The starting design was an antibody Fv that sat against a largely helical patch of a DNA polymerase beta-like N-terminal domain-containing protein from Zavarzinella. All structures were computed rather than measured, as was every verdict on whether a substitution helped, harmed or made no difference to binding.

The target sequence, possibly a single domain of the protein, was: MTNNDVARQLQHHARKLAEKYGNLYRIRAYRRAAHTILGLDRPVAELHKWELEVLPGIGDHLALAITHYARTGEWKTYEELTSADLAV

The starting Fv was: VH: EVQLVESGGGVVQPGGSLRLSCVASGFTDNNLYMNWVRQAPGKGLEWVAFVNSKGSSKYYAESVRGRFTISRDDSKNTVFLQMDSLRPEDTAIYYCAKSEITITRNLPKMYRAHWGQGTLVTVSS VL: QSALTQPASVSGSPGQSITISCTGTTSNVGSYRGVSWYQQHPGKAPKAIIFDTNKRPSGISNRFSGSKFGNTASLTISGLQAEDEADYYCAAESSDNVGLFGGGTKVTVL

Co-folded model of the target and the binder:
Amino acid sequence: MTNNDVARQLQHHARKLAEKYGNLYRIRAYRRAAHTILGLDRPVAELHKWELEVLPGIGDHLALAITHYARTGEWKTYEELTSADLAV
Amino acid sequence: EVQLVESGGGVVQPGGSLRLSCVASGFTDNNLYMNWVRQAPGKGLEWVAFVNSKGSSKYYAESVRGRFTISRDDSKNTVFLQMDSLRPEDTAIYYCAKSEITITRNLPKMYRAHWGQGTLVTVSS
Amino acid sequence: QSALTQPASVSGSPGQSITISCTGTTSNVGSYRGVSWYQQHPGKAPKAIIFDTNKRPSGISNRFSGSKFGNTASLTISGLQAEDEADYYCAAESSDNVGLFGGGTKVTVL
């Protein structure tokens, strides 16, 4: 999973929220997170969850979702992640 | 000034359990990234566990995985180490340490900036 | 056995400079995450003296300096003083491990 793949997924999710008239702050958060991921000098897969969550625009919820996506190729929001998903 | 106070150490038989506590005070921020680091008598430092500020990300040394659990209370000012299935090789002074984090060129860096005075755990028959 | 290799001991006379090495791999010492150094006097908690390879926390003397070349980090203590007699540990992280410590180096001031 490349940083471009992760950023593309974050932008895709933001677009889906915008199409459904979703919360504007959430939409902006996903777009800002995508920008931050594209600015990394290292593959996101090399970062720990705690390293992602301290980056601009990425909190603990997005860090968990991004880490899960980068590891498995499956996009789930924080609310969709199970205990089994977080255990990996 | 940041202050970290460990407690809960003691003498326990192999196979037993102990729960260590670390109370943190004097912070100017809410980013309490916390570690347990141990030191066996006459030996070096060994990292044991790490928890992020929210308690949502937890990391363990392979030597303790499945036996030790790091956690934090609702106020986030106290960090715990639940130690189960204790072995003689777990005998050590256990330090609580707070990490400081900086970001350089969009990449985070960390070090253990603040340390408590430690609590002794002895696992012996 | 520690993941990072340090000499067991280093000694020097007052006023001299000494250097302590810390050797790891490209995935830890050689990575972007930097190296930190900790001083520990007997019976005391460790104290951070270097972070991010070459930076000093507030209150740490400029007699302590750090550097890195390839997979080896170095701590240099210049103007050696009696109070520098302590154990010194390097630390690093990798994508697989949040905390790697060296085995420690005992510094003796002659």
């Amino acid at each position: 999973m490349t940083n471009n793949d992760v950023a593309r997924q974050l932008q895709h999710h933001a677009r889906k929220l915008a199409e459904k008239y979703g919360n504007l702050y959430r939409i902006r958060a996903y777009r800002r997170a995508a920008h931050t991921i594209l600015g990394l000098d290292r593959p996101v897969a090399e970062l720990h969850k705690w390293e992602l969550e301290v980056l601009p625009g990425i909190g603990d919820h997005l860090a968990l979702a991004i880490t899960h996506y980068a590891r498995t190729g499956e996009w789930k929001t924080y609310e969709e992640l199970t205990s089994a998903d977080l255990a990996v | 000034e940041v202050q970290l106070v460990e407690s809960g150490g003691g003498v326990v038989q192999p196979g037993g359990s102990l729960r260590l506590s670390c109370v943190a005070s004097g912070f100017t921020d809410n980013n309490l990234y916390m570690n347990w680091v141990r030191q066996a008598p006459g030996k070096g430092l060994e990292w044991v566990a790490f928890v992020n500020s929210k308690g949502s990300s937890k990391y363990y040394a392979e030597s303790v995985r499945g036996r030790f659990t790091i956690s934090r209370d609702d106020s986030k000012n106290t960090v715990f180490l639940q130690m189960d299935s204790l072995r003689p090789e777990d005998t050590a002074i256990y330090y609580c340490a707070k990490s400081e984090i900086t970001i350089t060129r969009n990449l985070p860096k960390m070090y253990r900036a603040h340390w408590g005075q430690g609590t002794l755990v002895t696992v012996s028959s | 056995q520690s993941a990072l290799t340090q000499p067991a001991s280093v000694s020097g006379s007052p006023g001299q400079s000494i250097t302590i090495s810390c050797t790891g791999t490209t995935s830890n010492v050689g990575s972007y995450r930097g190296v930190s150094w900790y001083q520990q006097h007997p019976g005391k908690a460790p104290k951070a003296i270097i972070f991010d390879t070459n930076k000093r926390p507030s209150g740490i003397s400029n007699r302590f300096s750090g550097s890195k070349f390839g997979n080896t980090a170095s701590l240099t203590i210049s103007g050696l003083q009696a109070e520098d007699e302590a154990d010194y540990y390097c630390a690093a992280e990798s994508s697989d491990n949040v905390g790697l410590f060296g085995g420690g180096t005992k510094v003796t001031v002659l």

Binder residues carry H: for the heavy chain or L: for the light chain and are numbered sequentially along each, not by an antibody scheme. Residues without a prefix belong to the target.

Target Trp50 lay among H:Phe50 and H:Tyr59 of CDR-H2 and H:Ile101 and H:Met110 of CDR-H3, with H:Pro108 against Glu51 and Val54. Glu53 accepted hydrogen bonds from H:Tyr33 and H:Asn52, while Glu51 made a hydrogen bond with L:Tyr32 and a salt bridge with L:Arg33, both in CDR-L1. CDR-L3 met Glu46 and His48.

The first variant changed H:Phe50 to Met, H:Tyr59 to Trp and H:Pro108 to Phe, and ranked lower than its parent, meaning the best design so far. All the new side chains touched Trp50, but H:Trp59 lost the tyrosine's contact with His48 and its hydrogen bonds to the backbone of Lys49 and Trp50. H:Phe108 reached Leu55 and left Glu51. The new nonpolar contacts apparently did not make up for these losses.

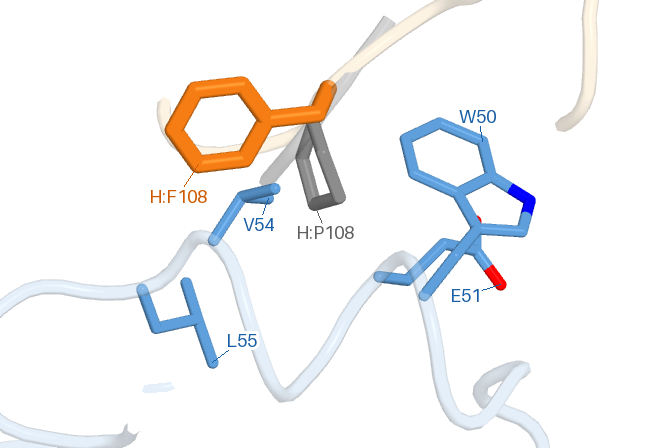
H:Pro108 to Phe, with the old side chain in gray, the new in orange, and target Trp50, Glu51, Val54 and Leu55 in blue. Only one of the repeated predictions is pictured each time, with dashes for its possible hydrogen bonds; the text counts only contacts that most of the models share.

Changing H:Tyr33 to Gln, H:Asn52 to Ile and H:Lys54 to Asp was predicted to strengthen binding. H:Gln33 in CDR-H1 and H:Asp54 in CDR-H2 made no lasting contact, while H:Ile52 exchanged a hydrogen bond to Glu53 for packing against Trp50 and Glu53. H:Tyr59 shifted its hydrogen bonds from the target backbone to the Lys49 and Glu53 side chains, and H:Ser57 bonded to Asp60. Covering more of the tryptophan while Glu53 kept polar partners may explain the gain. This variant became the parent.

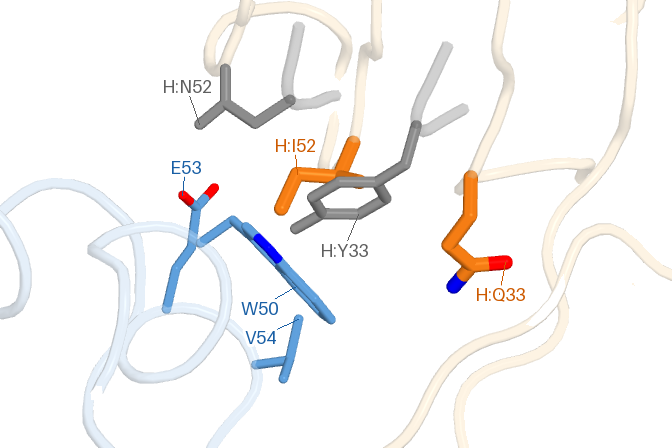
H:Asn52 to Ile and H:Tyr33 to Gln, beside target Trp50, Glu53 and Val54.

With H:Phe50 to Tyr, L:Ser94 to Asn and L:Val98 to Ile, the modelled interface deteriorated sharply. H:Tyr50 no longer held Trp50, perhaps because its hydroxyl suited that nonpolar setting poorly, and H:Ile101 also lost the tryptophan. In CDR-L3, L:Ile98 met Trp50 in place of His48, and L:Asn94 lacked even the serine's faint contacts.

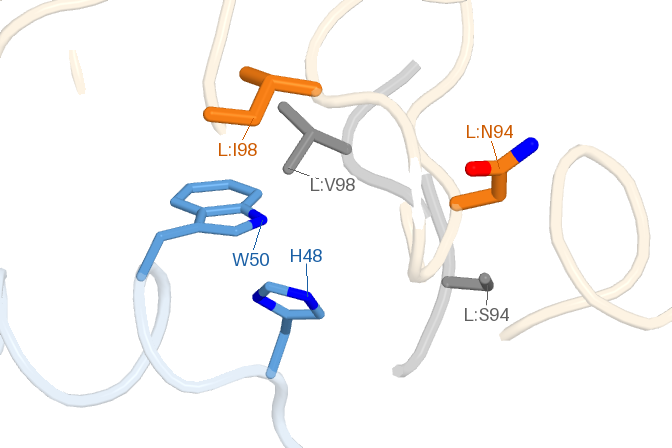
L:Ser94 to Asn and L:Val98 to Ile, near target His48 and Trp50.

A variant combining H:Phe50 to Ile, H:Ser56 to Lys and H:Tyr59 to Leu ranked far lower. Both aliphatic replacements lost Trp50, and H:Leu59, having no hydroxyl, kept His48 but could not bond to Lys49 or Glu53. H:Lys56 only grazed Asp60 despite their opposite charges. The aromatic rings seemed to fit this face better than branched side chains.

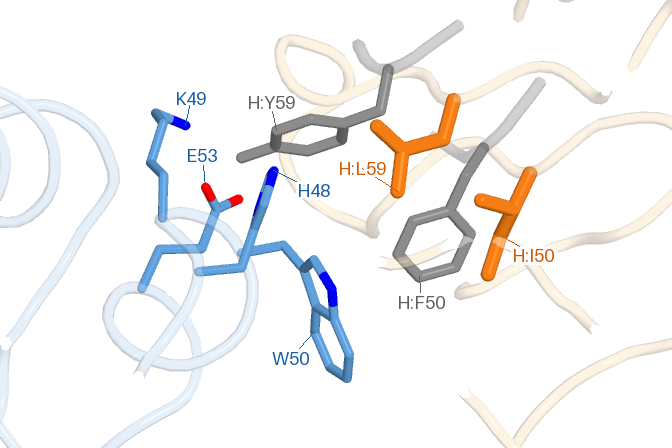
H:Tyr59 to Leu and H:Phe50 to Ile, with target His48, Lys49, Trp50 and Glu53.

The substitutions H:Ile52 to Asn, H:Asp54 to Lys and H:Arg112 to Tyr made the modelled interaction weaker. The restored H:Asn52 bonded to Glu53 again but gave up Trp50, and the other altered positions had no stable contact before or after. This supported a role for the isoleucine without isolating it.

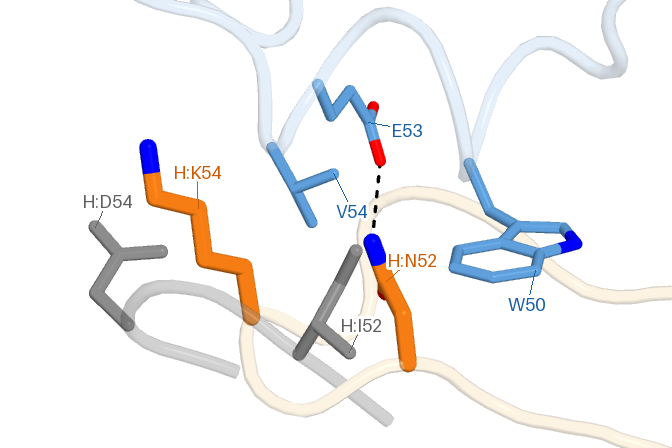
H:Ile52 to Asn and H:Asp54 to Lys, with target Trp50, Glu53 and Val54.

Changing H:Arg105 to Tyr, H:Leu107 to Met and L:Ser94 to His was predicted to weaken binding greatly. In CDR-H3, H:Met107 spread from Arg42 onto Leu40, Asp41 and Leu47, but the neutral H:Tyr105 forfeited a salt bridge with Asp41. L:His94 found no steady partner. The lost charge pair may have outweighed the wider packing.

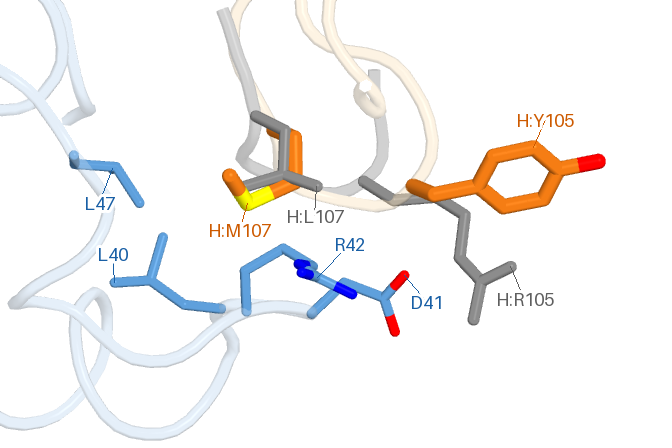
H:Leu107 to Met and H:Arg105 to Tyr, beside target Leu40, Asp41, Arg42 and Leu47.

Next came H:Ser57 to Arg, H:Met110 to Trp and L:Asn97 to Gln, which together ranked far below the parent. H:Arg57 formed a salt bridge with Glu53 in place of the serine's hydrogen bonds to Glu53 and Asp60. H:Trp110 still met Trp50, but H:Ile101 lost that residue and L:Tyr32 lost its bond to Glu51, suggesting that added bulk disturbed the surrounding fit.

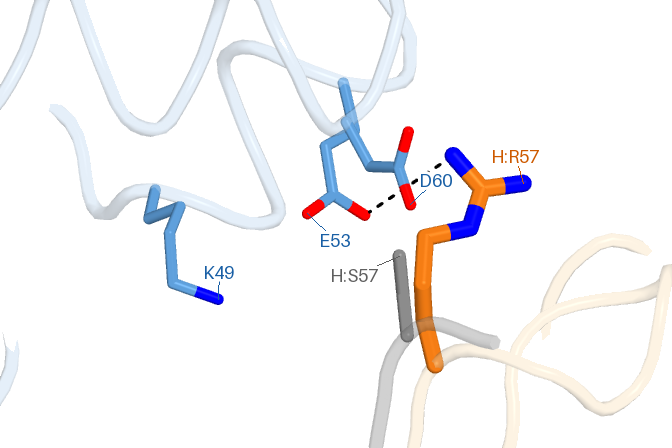
H:Ser57 to Arg, with target Lys49, Glu53 and Asp60.

After H:Pro108 to Gly, H:Met110 to Gly and L:Tyr32 to Phe, the modelled interface deteriorated. The glycines surrendered packing against Trp50, Glu51, Val54 and Leu55 and probably loosened CDR-H3, where H:Leu107 left Arg42. L:Phe32 stayed against Arg42 and Leu47 but lacked the hydroxyl that had bonded to Glu51.

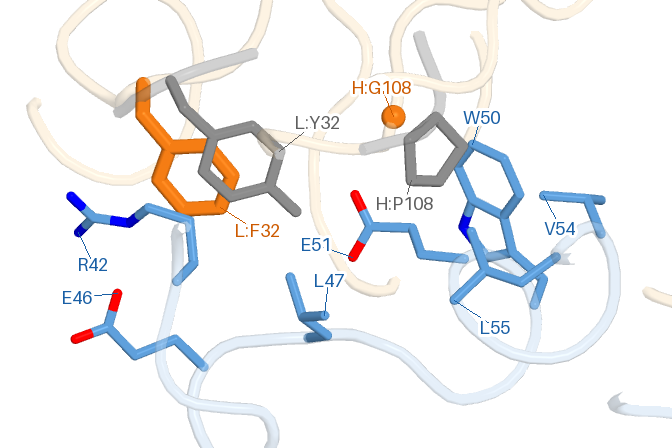
L:Tyr32 to Phe and H:Pro108 to Gly, with target residues including Arg42, Leu47, Glu51 and Val54.

The variant with H:Ile101 to Tyr, H:Pro108 to Trp and L:Tyr32 to Arg ranked much lower. It could not be placed reliably on the target, so its contacts were unknown. In the parent, H:Ile101 and H:Pro108 together covered Trp50, Val54 and Leu55, where large rings may have lacked room.

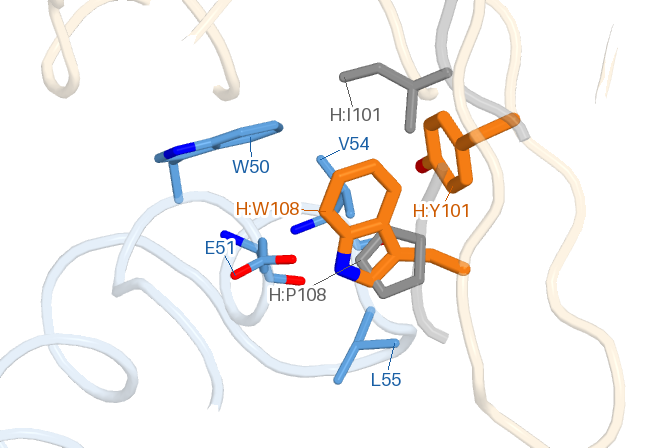
H:Pro108 to Trp and H:Ile101 to Tyr, with target Trp50, Glu51, Val54 and Leu55.

With H:Arg105 to Thr, H:Leu107 to Trp and L:Ser94 to Ile, the modelled interaction became much weaker. H:Trp107 covered Leu40, Arg42 and Leu47, but the Asp41 salt bridge disappeared, and L:Ile94 merely brushed His48 and Trp50. H:Tyr59 lost its His48 packing and Lys49 bond, and H:Ile101 left Trp50. Again, broader contact around Arg42 did not appear to offset the losses.

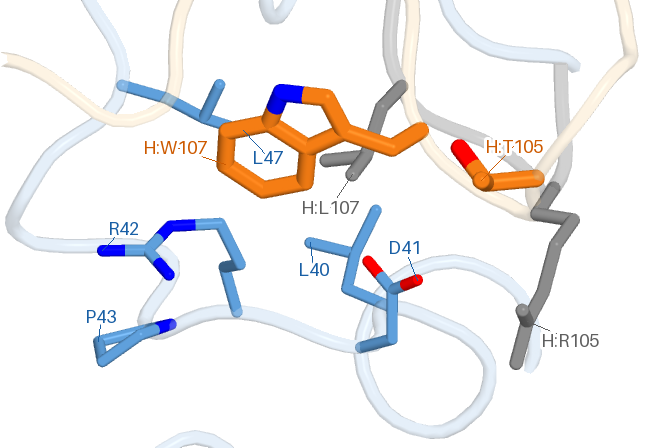
H:Leu107 to Trp and H:Arg105 to Thr, near target Leu40, Asp41, Arg42 and Leu47.

With L:Ser95 to Tyr, L:Asp96 to Leu and L:Asn97 to His, all in CDR-L3, the modelled interface improved. L:Tyr95 kept the contact with Glu46, extended onto Leu47 and bonded to Arg71 through its backbone, while L:Leu96 and L:His97 only skimmed the target. H:Pro108 gained contact with Trp50, and H:Tyr59 regained a bond to that residue's backbone. The ring's larger surface was a plausible cause, though removing a negative charge near an acidic patch could also have helped. These substitutions were carried forward in the new parent.

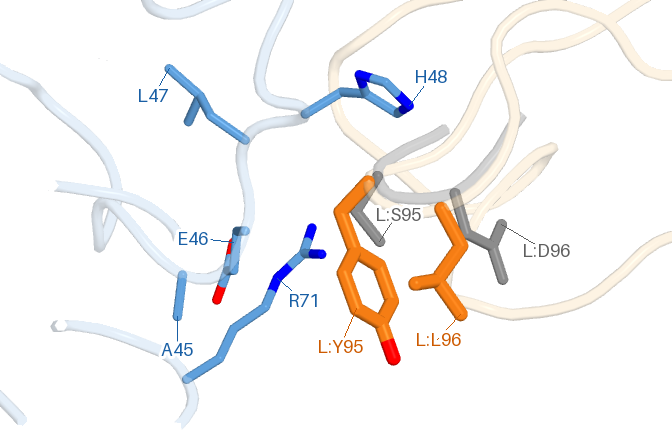
L:Ser95 to Tyr and L:Asp96 to Leu, beside target Glu46, Leu47, His48 and Arg71.

Changing H:Ile101 to Phe, H:Pro108 to Ser and L:Leu96 to Asp was predicted to weaken binding substantially. H:Phe101 kept Trp50 and added Val54, whereas L:Asp96 had no lasting contact. H:Ser108 bonded to the Glu51 backbone but abandoned the proline's packing across Trp50, Glu51, Val54 and Leu55, probably a poor exchange on a mostly nonpolar surface.

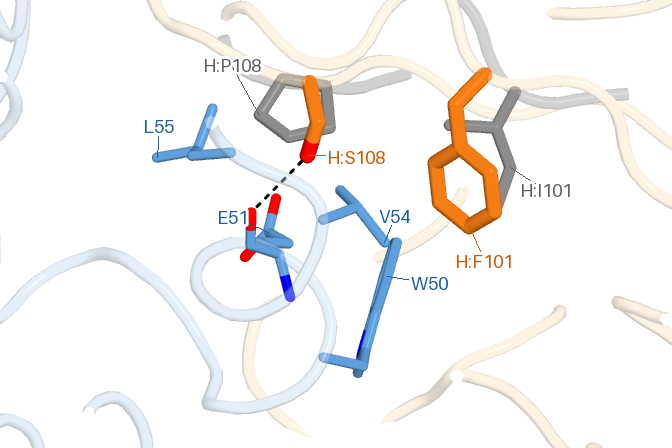
H:Pro108 to Ser and H:Ile101 to Phe, with target Trp50, Glu51, Val54 and Leu55.

The combination of H:Ser53 to Thr, H:Ser57 to Tyr and H:Arg105 to Lys ranked far lower. Both CDR-H2 serines had bonded to Glu53, and H:Ser57 also to Asp60, but their replacements made only glancing contact. H:Lys105 scarcely reached Asp41, like the arginine in this parent. Small hydroxyl side chains seemed better placed to meet Glu53 and Asp60.

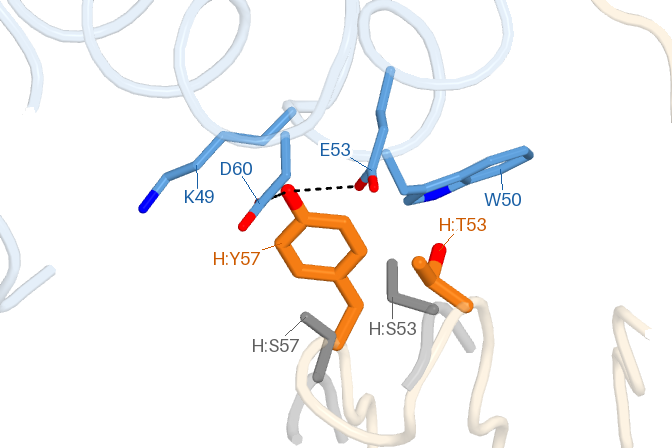
H:Ser57 to Tyr and H:Ser53 to Thr near target Lys49, Glu53 and Asp60, with the parent superposed on the variant's pose.

When H:Tyr59 to Glu, H:Pro108 to Asp and L:Ser94 to Asp were introduced, the modelled interaction weakened severely. No dependable binding arrangement emerged. The substitutions removed rings that had lain against Trp50 and put negative charge near Glu51 and Glu53, so both lost packing and repulsion were plausible.

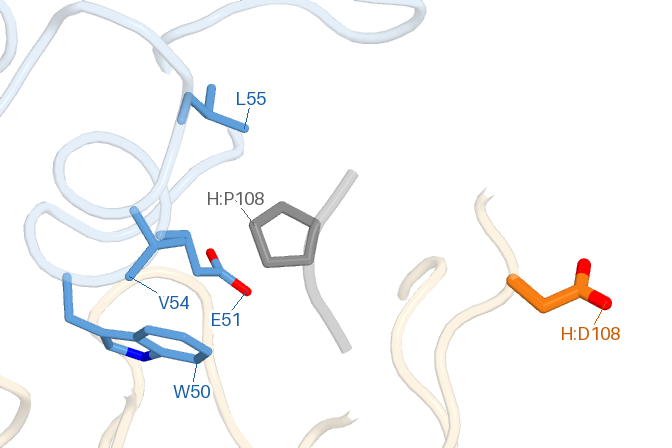
H:Pro108 to Asp near target Trp50, Glu51, Val54 and Leu55, with the variant superposed on the parent's pose.

A variant carrying H:Ile52 to Ala, L:Tyr32 to Asp and L:Leu96 to Phe ranked far below the parent. Its position on the target was too uncertain for contacts to be assigned. Alanine would be expected to cover less of Trp50, and aspartate would set a like charge beside Glu51, where the tyrosine had donated a hydrogen bond.

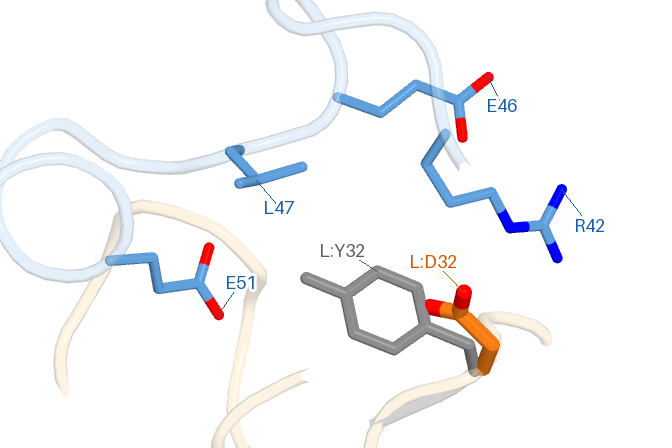
L:Tyr32 to Asp near target Arg42, Glu46, Leu47 and Glu51, with the variant overlaid on the parent's pose.

Together, H:Ile52 to Leu, H:Tyr59 to His and L:Val98 to Ile were predicted to weaken binding greatly. Although chemically modest, they left no trustworthy pose from which to explain the result. Each original residue had touched Trp50, hinting that exact shape mattered there, and histidine would lack the reach of the tyrosine hydroxyl.

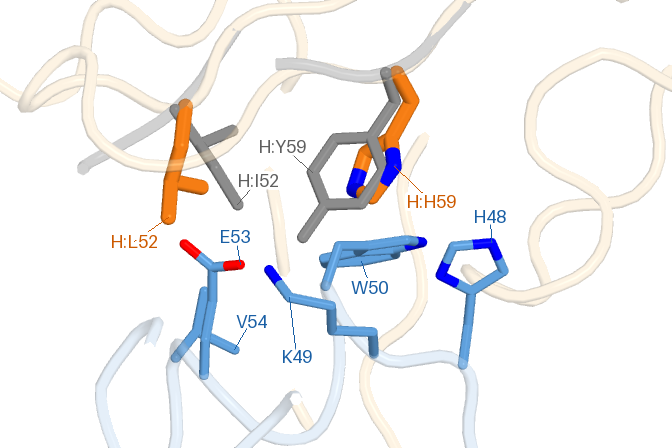
H:Tyr59 to His and H:Ile52 to Leu near target His48, Lys49, Trp50 and Glu53, with the variant placed in the parent's pose.

Following L:Tyr95 to Val, L:Leu96 to Asp and L:Val98 to Phe, the modelled interface deteriorated markedly. L:Val95 only grazed Glu46 and Leu47 and made no bond to Arg71. L:Phe98 kept Trp50 but left His48, while H:Phe50 lost Trp50 and H:Tyr59 lost its bond to that residue's backbone. The larger ring may have crowded its heavy-chain neighbours.

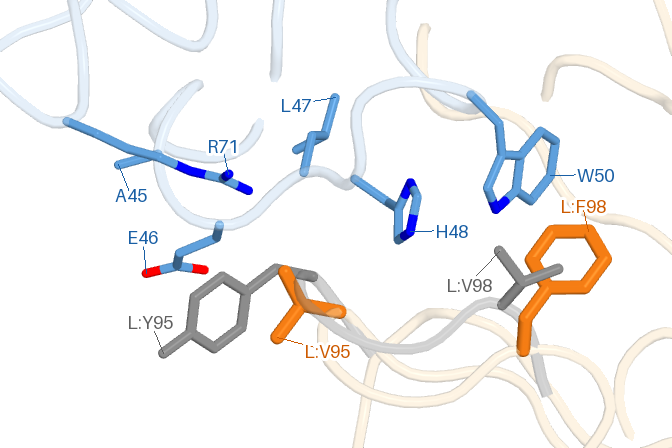
L:Tyr95 to Val and L:Val98 to Phe, with target Glu46, Leu47, His48, Trp50 and Arg71.

Changing H:Arg105 to His, H:Asn106 to Ile and L:His97 to Tyr gave a variant that ranked lower. H:Asn106 had bonded to the backbone of Gly39, whereas the nonpolar isoleucine only brushed Leu40. The other positions had made marginal contact at most, so the lost bond was the likeliest explanation.

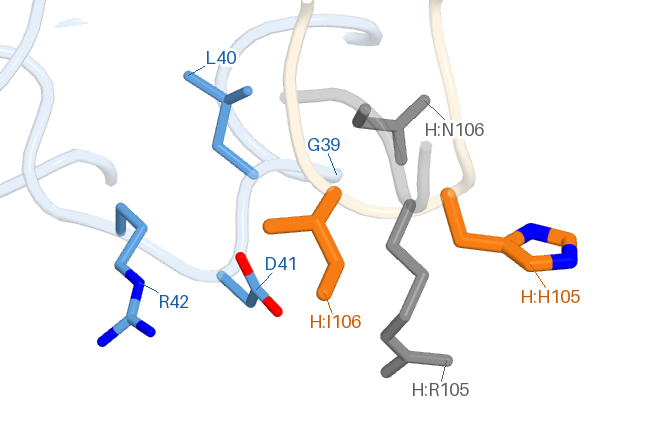
H:Asn106 to Ile and H:Arg105 to His, beside target Gly39, Leu40, Asp41 and Arg42.

The best design overall combined H:Tyr33 to Gln, H:Asn52 to Ile, H:Lys54 to Asp, L:Ser95 to Tyr, L:Asp96 to Leu and L:Asn97 to His. It ranked higher than the start, and its interface was predicted with moderate confidence.

Its sequence was: VH: EVQLVESGGGVVQPGGSLRLSCVASGFTDNNLQMNWVRQAPGKGLEWVAFVISDGSSKYYAESVRGRFTISRDDSKNTVFLQMDSLRPEDTAIYYCAKSEITITRNLPKMYRAHWGQGTLVTVSS VL: QSALTQPASVSGSPGQSITISCTGTTSNVGSYRGVSWYQQHPGKAPKAIIFDTNKRPSGISNRFSGSKFGNTASLTISGLQAEDEADYYCAAESYLHVGLFGGGTKVTVL

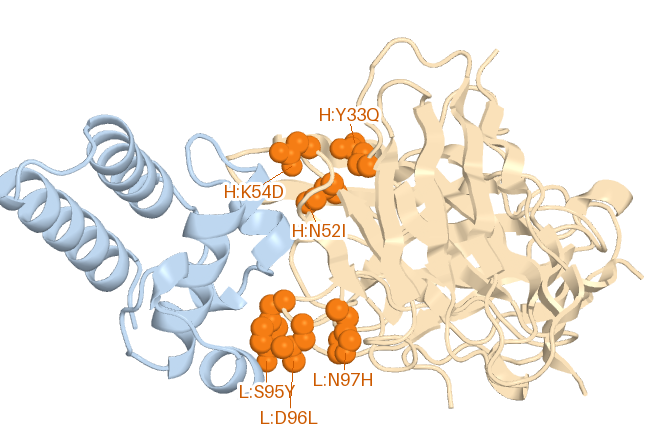
The whole final complex, with the target in pale blue, the binder in pale orange and the side chains that differ from the start as orange spheres.

Because every variant combined substitutions, preferences at single positions remained inferences. The predictions favored a close-fitting nonpolar enclosure for target Trp50, built from aromatic H:Phe50 and H:Tyr59 and medium-sized H:Ile52, H:Ile101, H:Met110 and L:Val98, with compact H:Pro108 extending it onto Val54 and Leu55. Around this core they favored hydrogen-bond donors for the target's acids: H:Ser53, H:Ser57 and the H:Tyr59 hydroxyl at Glu53, H:Ser57 also at Asp60, and L:Tyr32 with positively charged L:Arg33 at Glu51. At the edges, the preferred design had the ring of L:Tyr95 over Glu46 and Leu47, H:Leu107 against Arg42, and the amide of H:Asn106 at the Gly39 backbone.

The predictions disfavored variants that enlarged or stripped the side chains around Trp50, replaced the serines at Glu53 with bulkier residues, or put acids in place of the residues contacting Glu51 and Glu53. Every variant that altered H:Phe50, H:Tyr59 or H:Pro108 ranked lower. The gains came when nonpolar contact was added while this core stayed in place and the target's acids kept polar partners.